# Reading the interface of a minibinder for a macro domain protein

The target is a macro domain-containing protein, and the sequence shown may be just one domain of it.

Target sequence: MIKVVHGDMVKHLQSKDHLDAYAHQCNCFCRMGRGIAPLLARAVPWLRAADSFDEGDKSKLGTVSKAKHPNGAVVFNVYGQYHWDKFKVAPGRNTDYDALEKGLWRVLADMLKDDMKTLGLPLIGCGLAGGDWDNVVLPMIHRLFNNSGIDVTIFKL

Its binding site combines a strand with neighboring helices and loops. A 74-residue minibinder meets this surface with its own strands, a loop and a helix.

Starting binder: MDVKVEITNADKDFVAVKFYINGEQWMENLVPKNKVKKSVTPKYLRELEEALLAHFGDEEKTKEALKEIIKQLL

Modelled complex:
């Protein structure tokens, strides 16, 4: 159902063993300059184009965009933070937990609609964006994806 | 080459803007209703052109696809 592996999610996405979908967190200002985002954009060049719609609009919070890799894997941009650095929601944190949860819920709904079964995630919304993996984000993933019929693989470097 | 943009209701407040190349979905955005045209900025068009060039590997096909997408968005 939900498992953790040590590995490079971007390399996995480009392999023959790729999952149905992968997701990562984006800001609403169309900036993919830090963390895993630029690596994903190199693997799926139109991921930036999908992200470049509606730049700077707060209505992007809690929504998603997506692009399909040539191998068939879908990559979701999840708008779980407003700005890449400014407008923090708490000291040291850009991740808006409500927006991240709404965005992941939209990923879930879209995957079910298209009969997708497997999802790859990094430590989404954490690291540079400041989310608390153990106490907030991992429980959020369990709440959304337990009993969903979707198998989640969490890629930890 | 068959390039299609499909705009459908996603929910109460949003439309899905779906992009297809030769019948296969290429990418999709979720956009507030009535903001689709406002979202077509110079930066967006540059990203779209780069993405199309990466997809086709051909400048003439890229130019043709870009013109068709702009036509369907605007």
């Amino acid at each position: 159902m939900i498992k953790v592996v040590h590995g490079d999610m971007v390399k996995h996405l480009q392999s023959k063993d790729h999952l149905d979908a992968y997701a990562h967190q984006c800001n609403c200002f169309c900036r993919m300059g830090r963390g895993i985002a630029p690596l994903l954009a190199r693997a799926v060049p139109w991921l930036r184009a999908a992200d470049s719609f509606d730049e700077g609009d707060k209505s992007k919070l809690g929504t998603v965009s997506k692009a399909k890799h040539p191998n068939g894997a879908v990559v979701f941009n999840v708008y779980g933070q407003y700005h890449w650095d400014k407008f923090k929601v708490a000291p040291g944190r850009n991740t808006d937990y409500d927006a991240l949860e709404k965005g992941l819920w939209r990923v879930l709904a879209d995957m079910l609609k298209d009969d997708m079964k497997t999802l790859g995630l990094p430590l989404i919304g954490c690291g540079l964006a400041g989310g608390d993996w153990d106490n907030v984000v991992l429980p959020m993933i369990h709440r959304l994806f337990n009993n969903s019929g979707i198998d989640v693989t969490i890629f930890k470097l | 080459m068959d390039v299609k943009v499909e705009i459908t209701n996603a929910d109460k407040d949003f439309v899905a803007v779906k992009f297809y190349i030769n019948g296969e979905q290429w990418m999709e955005n979720l956009v507030p209703k009535n903001k689709v045209k406002k979202s077509v900025t110079p930066k967006y068009l540059r990203e779209l052109e780069e993405a199309l060039l990466a997809h086709f590997g051909d400048e003439e096909k890229t130019k043709e696809a870009l013109k068709e997408i702009i036509k369907q968005l605007l």

On the target, the strand runs from Thr63 to His69, the stretch from Pro45 to Phe53 offers largely nonpolar surface, and Asp54, Glu55 and Asp57 make an acidic loop. All structures and outcomes here are model predictions, not experimental results. Each variant is made from, and compared with, the running best, initially the starting binder.

## The binder's third strand and its surroundings

Suppose V31S were introduced into the binder. What would happen to its predicted binding?

Prediction: It would likely improve. Val31, on the binder's third strand, rests against target Phe53. Serine keeps that contact and adds a hydrogen bond to target Asp54, while binder Val36 also reaches Phe53. A small hydroxyl side chain plausibly suits this border between aromatic and acidic surface. V31S is carried forward.

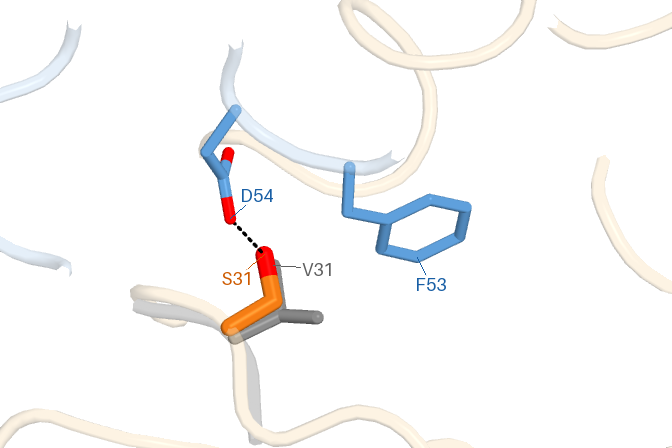
V31S beside target Phe53 and Asp54, with the old side chain gray, the new one orange and target residues blue. Throughout, dashed lines are the polar contacts of just the one model drawn; some don't hold up in repeat predictions, and the text doesn't count them.

What impact does N29Y+K35H have on modelled binding strength?

Prediction: Modelled strength is about the same. Binder Asn29 touches target Ala50 and Phe53 and hydrogen-bonds to the Ala50 backbone, whereas tyrosine lies against Phe53 and Ser65. In the binder's loop, His35 trades lysine's salt bridge with target Asp57 for a hydrogen bond to Asp54. Binder Val17, Ser31 and Val36 lose Phe53. Gains may offset losses, and neither swap is kept.

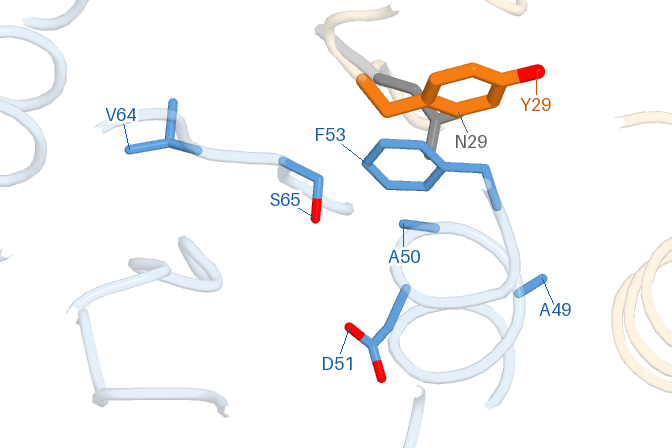
N29Y among target residues including Ala50, Phe53 and Ser65.

Is the F14K+P32L variant expected to bind less or more avidly than the running best?

Prediction: Less avidly, in the model. On the binder's second strand, Lys14 retains phenylalanine's contact with target Thr63. On the third, Leu32 meets target Ser59, which proline only grazes. However, binder Leu30 loses target Arg106, and binder Val36 loses Phe53. Those losses may matter, but neither swap can be blamed alone.

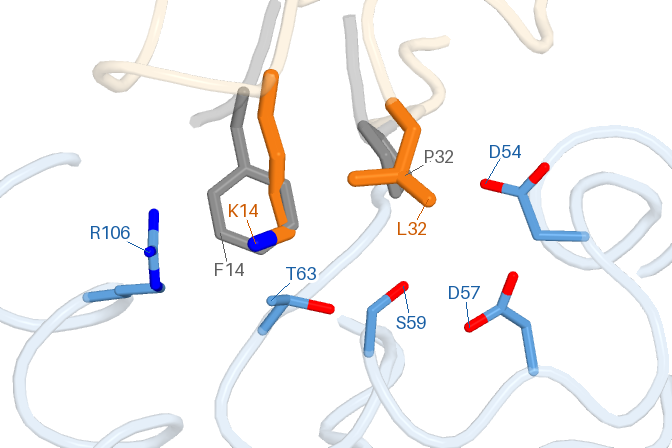
F14K+P32L with target Asp54, Asp57, Ser59, Thr63 and Arg106.

## The charged rim and nearby side chains

If K43R were introduced, what would happen to predicted binding?

Prediction: Probably little change at all. Lys43, on the binder's helix, forms a salt bridge with target Glu55 but sits near positively charged target Arg31. Arginine adds packing and a hydrogen bond to the backbone at target Cys30, yet preserves both attraction and repulsion, which may explain the tie. Lysine stays.

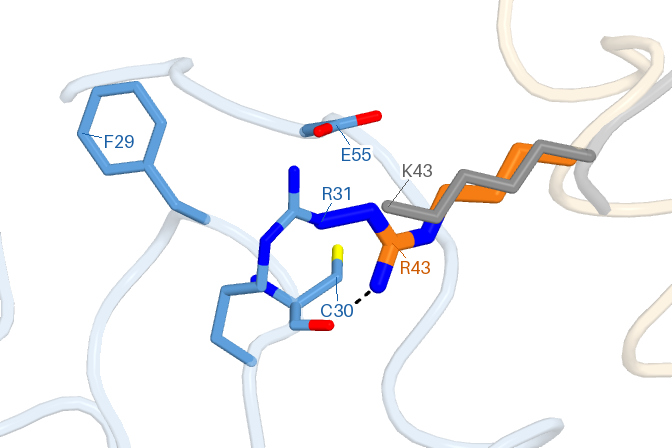
K43R with target Phe29, Cys30, Arg31 and Glu55.

Can you identify the impact of D11N on computed binding strength?

Prediction: Computed strength decreases. Asp11, on the binder's first strand, forms a salt bridge with target Arg106. Asparagine is similar in size but neutral, and hardly reaches that arginine. The missing charge is the likely cause, and Asp11 stays.

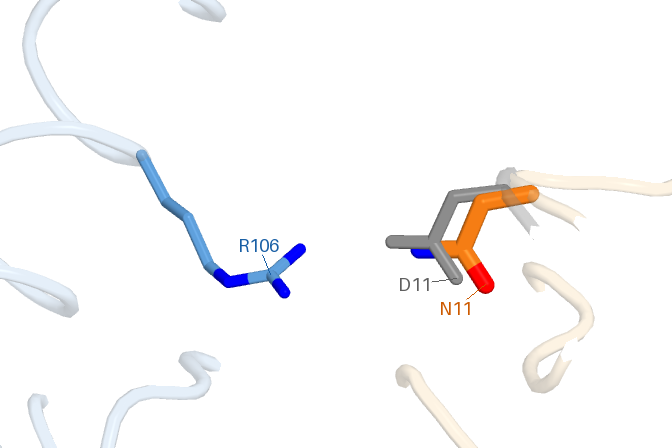
D11N beside target Arg106.

Would you expect the V36R variant to bind less or more avidly than the running best?

Prediction: About equally avidly, as modelled. Val36 in the binder's loop leans on target Phe53, while arginine finds no lasting partner. Binder Val17 also loses Phe53, and binder Asn29 loses target Ala50. These contacts appear dispensable, but the swap is not kept.

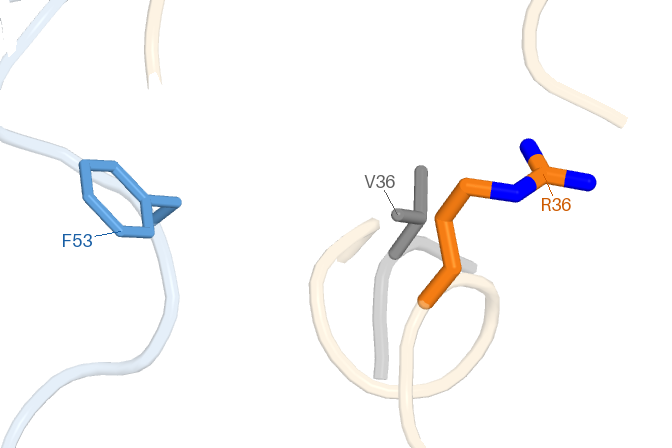
V36R with target Phe53.

Suppose the binder carried L30H. How would its predicted binding respond?

Prediction: It would probably weaken. Leu30, on the third strand, fits against target Thr63 and Arg106, while histidine touches Val64 instead. Leucine may suit the threonine methyl group and arginine's hydrocarbon stem better than a polar ring does. Leu30 stays.

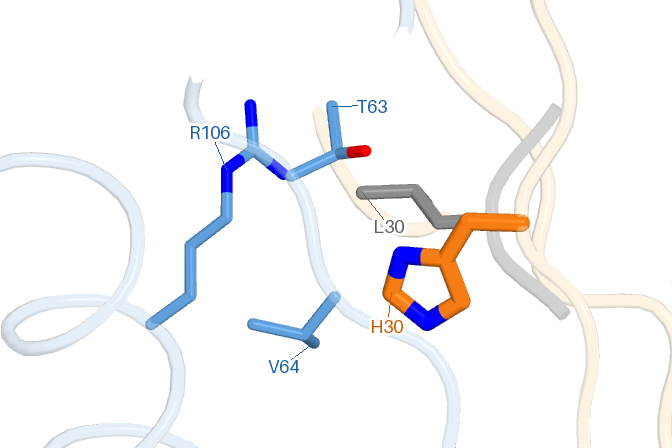
L30H with target Thr63, Val64 and Arg106.

What is the impact of P32T on modelled binding strength?

Prediction: Modelled strength decreases. Both proline and threonine at this third-strand position only brush target Asp54 and Ser59, so the contacts do not explain the result. Pro32 stays.

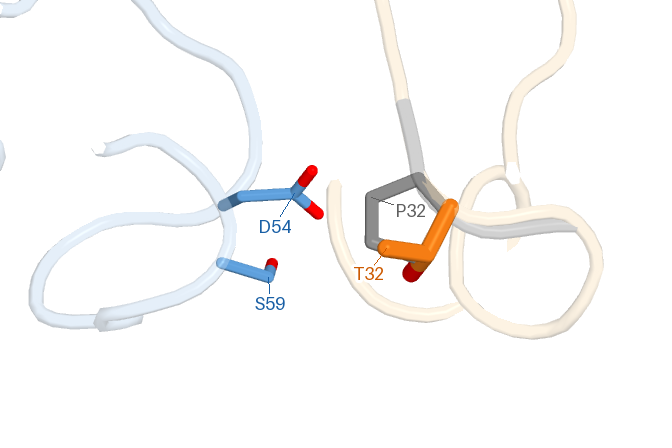
P32T with target Asp54 and Ser59.

## The binder's helix and the nonpolar patch

Can you tell whether the A54S variant is predicted to bind less or more avidly than the running best?

Prediction: More avidly, by the model's estimate. Alanine and serine on the binder's helix both sit against target Pro45. The gains lie elsewhere: binder Ile21 meets target Trp46, and target Lys68 gains a backbone hydrogen bond with binder Gln25 and packing from binder Trp26. Binder Lys43 also no longer lies close to target Arg31. A subtle reseating of the binder may be responsible. A54S joins V31S in the running best.

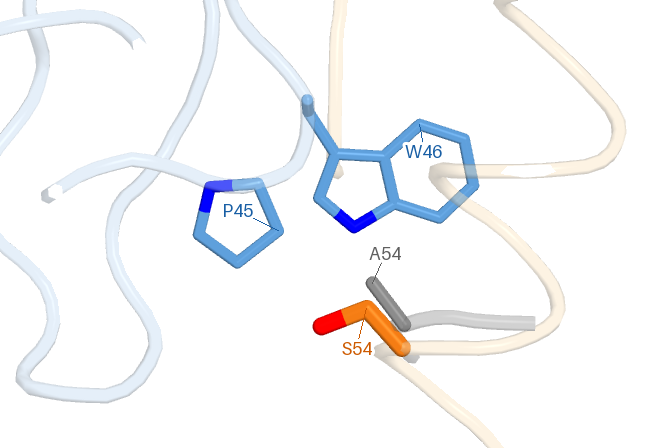
A54S beside target Pro45 and Trp46.

Suppose K43L+Y44L were introduced. What would happen to predicted binding?

Prediction: It would likely improve. On the helix, Leu43 replaces lysine's hydrogen bond to the target Cys30 backbone with packing against Cys30 and Ser52. Leu44 covers target Ser52 and Phe53, as tyrosine does. Binder Phe19 and Met27 gain Phe53 as Val17 and Ser31 release it, binder Glu47 gains Ser52, and binder Asn29 loses its hydrogen bond to target Ala50. The leucines may allow a closer nonpolar fit, though their contributions cannot be separated. Both are carried forward.

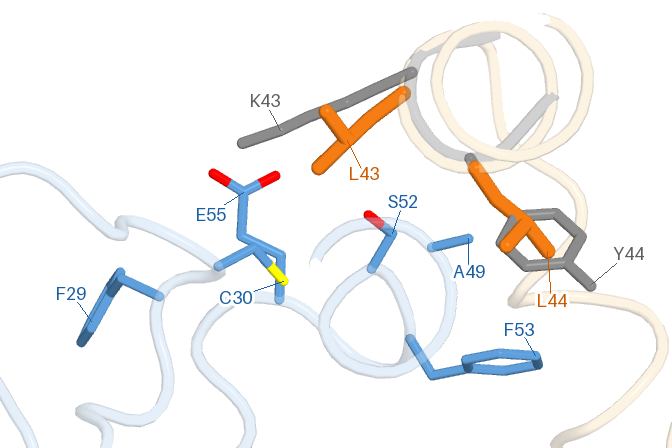
K43L+Y44L with target residues including Cys30, Ser52, Phe53 and Glu55.

How does M27F+L44A affect computed binding strength?

Prediction: Computed strength decreases. Met27, on the third strand, spans target Trp46, Ala49, Ala50, Phe53 and Ala67, and phenylalanine keeps all but Phe53. Binder Ala44 still touches target Ser52 and Phe53. Binder Gln25 and Ser31 lose their hydrogen bonds to the target, although Ser39 gains one. A rigid ring at 27, reduced bulk at 44, or both could disturb the fit. Neither is kept.

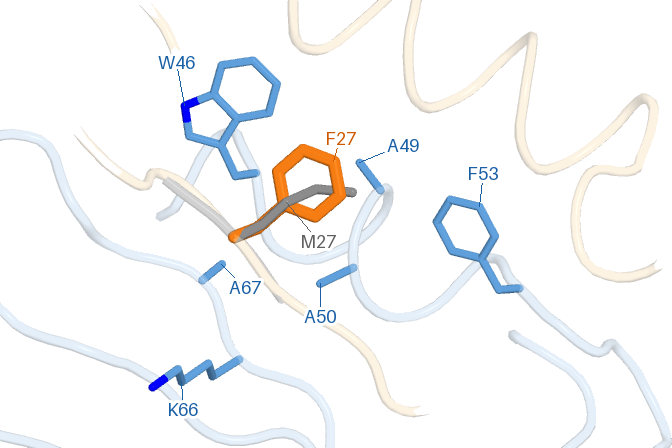
M27F among target Trp46, Ala49, Ala50, Phe53, Lys66 and Ala67.

## Around target Ser52, Ser59 and Ser65

Is the P32K variant predicted to bind less or more avidly than the running best?

Prediction: About equally avidly, in the model. Binder Lys32 settles against target Ser59, where proline only skims Asp54, Asp57 and Ser59, but forms no salt bridge with either aspartate. Proline is thus apparently not essential, despite the threonine result, though it stays.

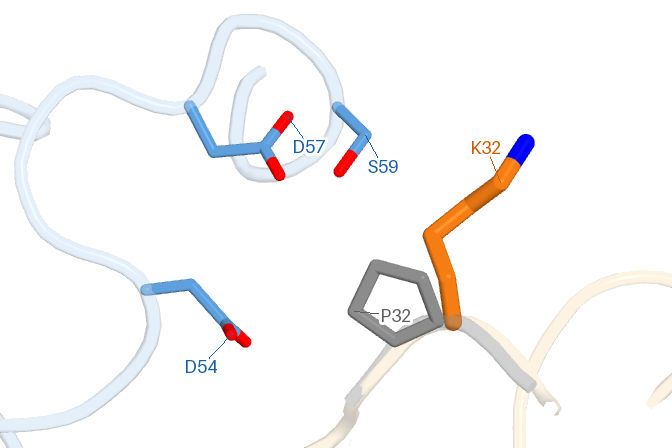
P32K with target Asp54, Asp57 and Ser59.

If the binder carried N29V, what would happen to its predicted binding?

Prediction: Probably very little. Valine keeps asparagine's contacts with target Phe53 and Ser65 and adds Ala50. Binder Ser39 and Leu48 each gain a contact, while Met27 and Glu47 each lose one. This strand position seems not to need an amide, and the running best stands.

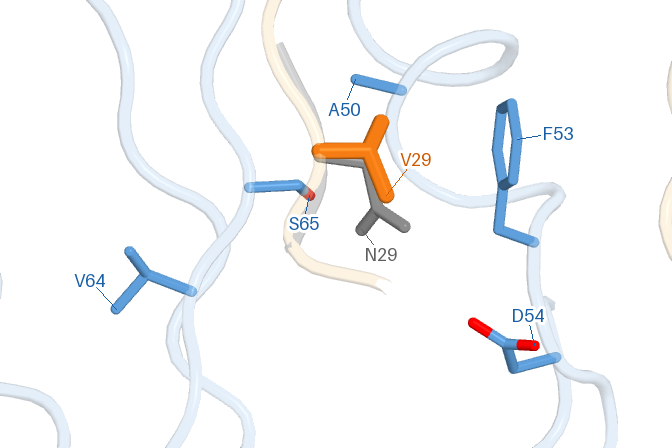
N29V with target residues including Ala50, Phe53 and Ser65.

Can you identify the effect of L43V on modelled binding strength?

Prediction: Modelled strength is essentially unaffected. Binder Leu43 reaches target Cys30 and Ser52, whereas the shorter valine only grazes Ser52. Leucine's packing therefore seems dispensable, or is offset by a new hydrogen bond from binder Ser39 to target Asp54. Leu43 stays.

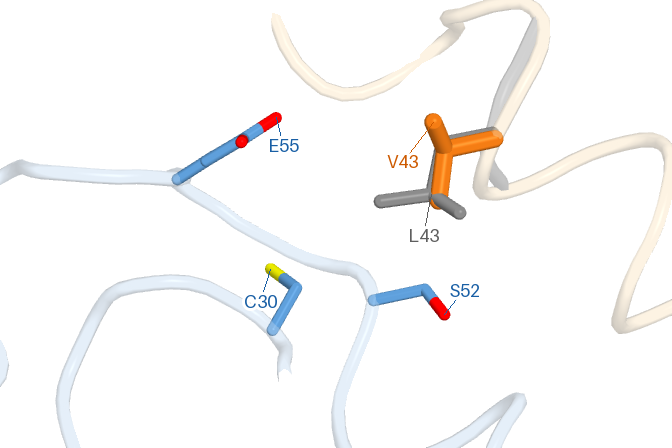
L43V with target Cys30, Ser52 and Glu55.

Would you expect the F14N variant to bind less or more avidly than the running best?

Prediction: About equally avidly, as computed. Binder Phe14 lies against target Ser59 and Thr63, while asparagine makes only glancing contact with Thr63 and Arg106. The swap is not kept, but it suggests that losing the ring does not by itself explain the F14K+P32L result.

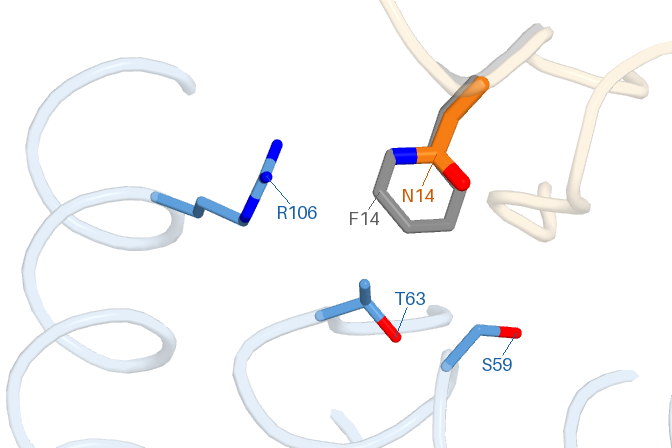
F14N with target Ser59, Thr63 and Arg106.

## Side chains facing target Phe53

Suppose N29A were introduced. How would predicted binding change?

Prediction: Probably hardly at all. Alanine keeps target Phe53 but gives up Ser65. Binder Val17 replaces Met27 against Phe53, and binder Ser39 gains hydrogen bonding to target Asp54. Position 29 again looks tolerant, perhaps because its neighbors adjust. Asn29 stays.

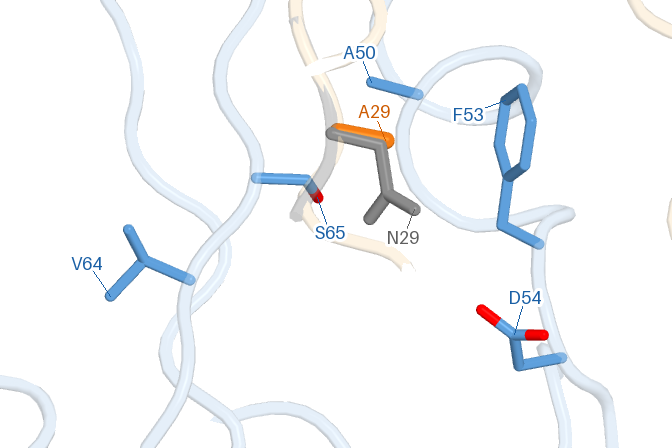
N29A with target residues including Ala50, Phe53 and Ser65.

What impact does F19R+L48G have on computed binding strength?

Prediction: Computed strength decreases sharply. Phe19, on the binder's second strand, presses against target Phe53, which arginine scarcely reaches. On the helix, Leu48 only brushes target Trp46 and Ala49, and glycine only Trp46. Binder Gln25 loses its hydrogen bond to target Lys68, and binder Ser39 loses Phe53. A charge in nonpolar surroundings and a glycine in a helix could both unsettle the binder's own fold, but their effects are not separated. Neither is kept.

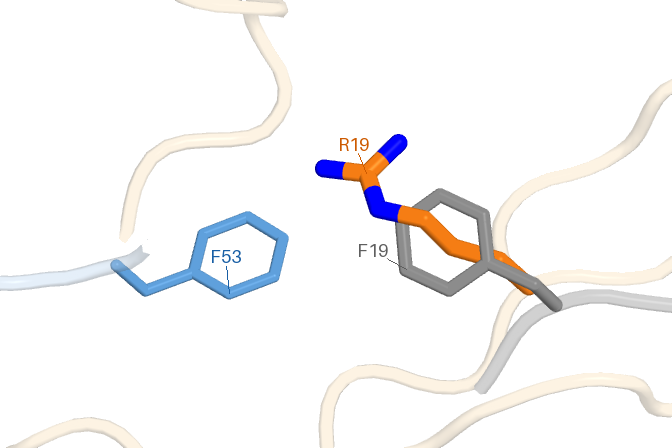
F19R beside target Phe53.

Is the L44F variant expected to bind less or more avidly than the running best?

Prediction: About equally avidly, in the model. Both side chains cover target Ser52 and Phe53. Binder Val17 takes over from Phe19 and Met27 against Phe53, and binder Asn29 regains its hydrogen bond to the target Ala50 backbone. The two arrangements seem comparable, and Leu44 stays.

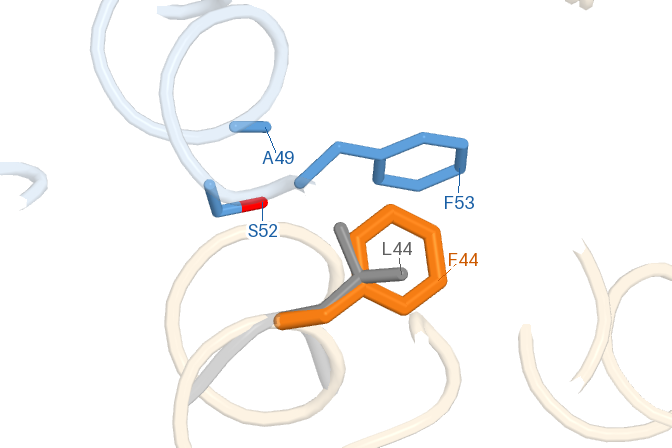
L44F with target Ala49, Ser52 and Phe53.

## The whole interface

The best design overall carries V31S+K43L+Y44L+A54S. It is predicted to bind far better than the starting binder, and its interface is modelled with confidence.

Final binder: MDVKVEITNADKDFVAVKFYINGEQWMENLSPKNKVKKSVTPLLLRELEEALLSHFGDEEKTKEALKEIIKQLL

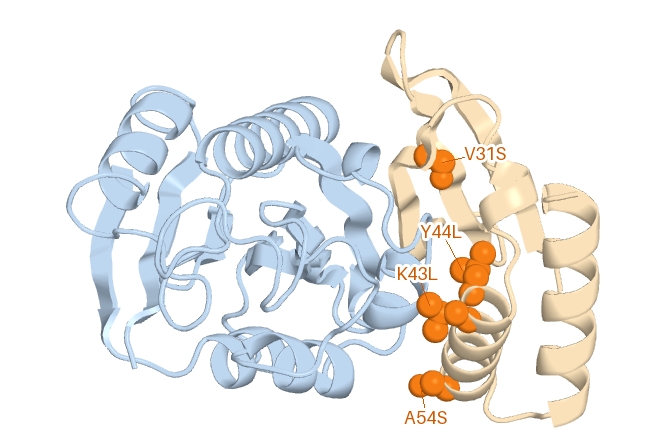
The final complex, with the target pale blue, the binder pale orange and side chains that differ from the start as orange spheres.

The predictions favor a binder whose third strand pairs with the target's strand, with backbone hydrogen bonds from binder Gln25 and Trp26 to target Lys68 and from binder Glu28 to target Lys66. Binder Glu24 and Glu28 add salt bridges to those lysines. Nearby, the predictions favor an acid at binder position 11 for target Arg106, leucine at 30 for target Thr63 and Arg106, and serine at 31 for target Asp54.

Over target Trp46 and Phe53, the favored surface is nonpolar, with binder Phe19, Met27 and either leucine or phenylalanine at 44, though the evidence for 19 and 27 comes from paired swaps. Along the helix, leucine and valine serve equally at 43, and serine is preferred to alanine at 54. Binder positions 14, 29 and 36 show some latitude.

The predictions argue against neutralizing binder Asp11, placing histidine at 30 or threonine at 32, and the combinations F14K+P32L and M27F+L44A. They argue most strongly against pairing arginine at 19 with glycine at 48.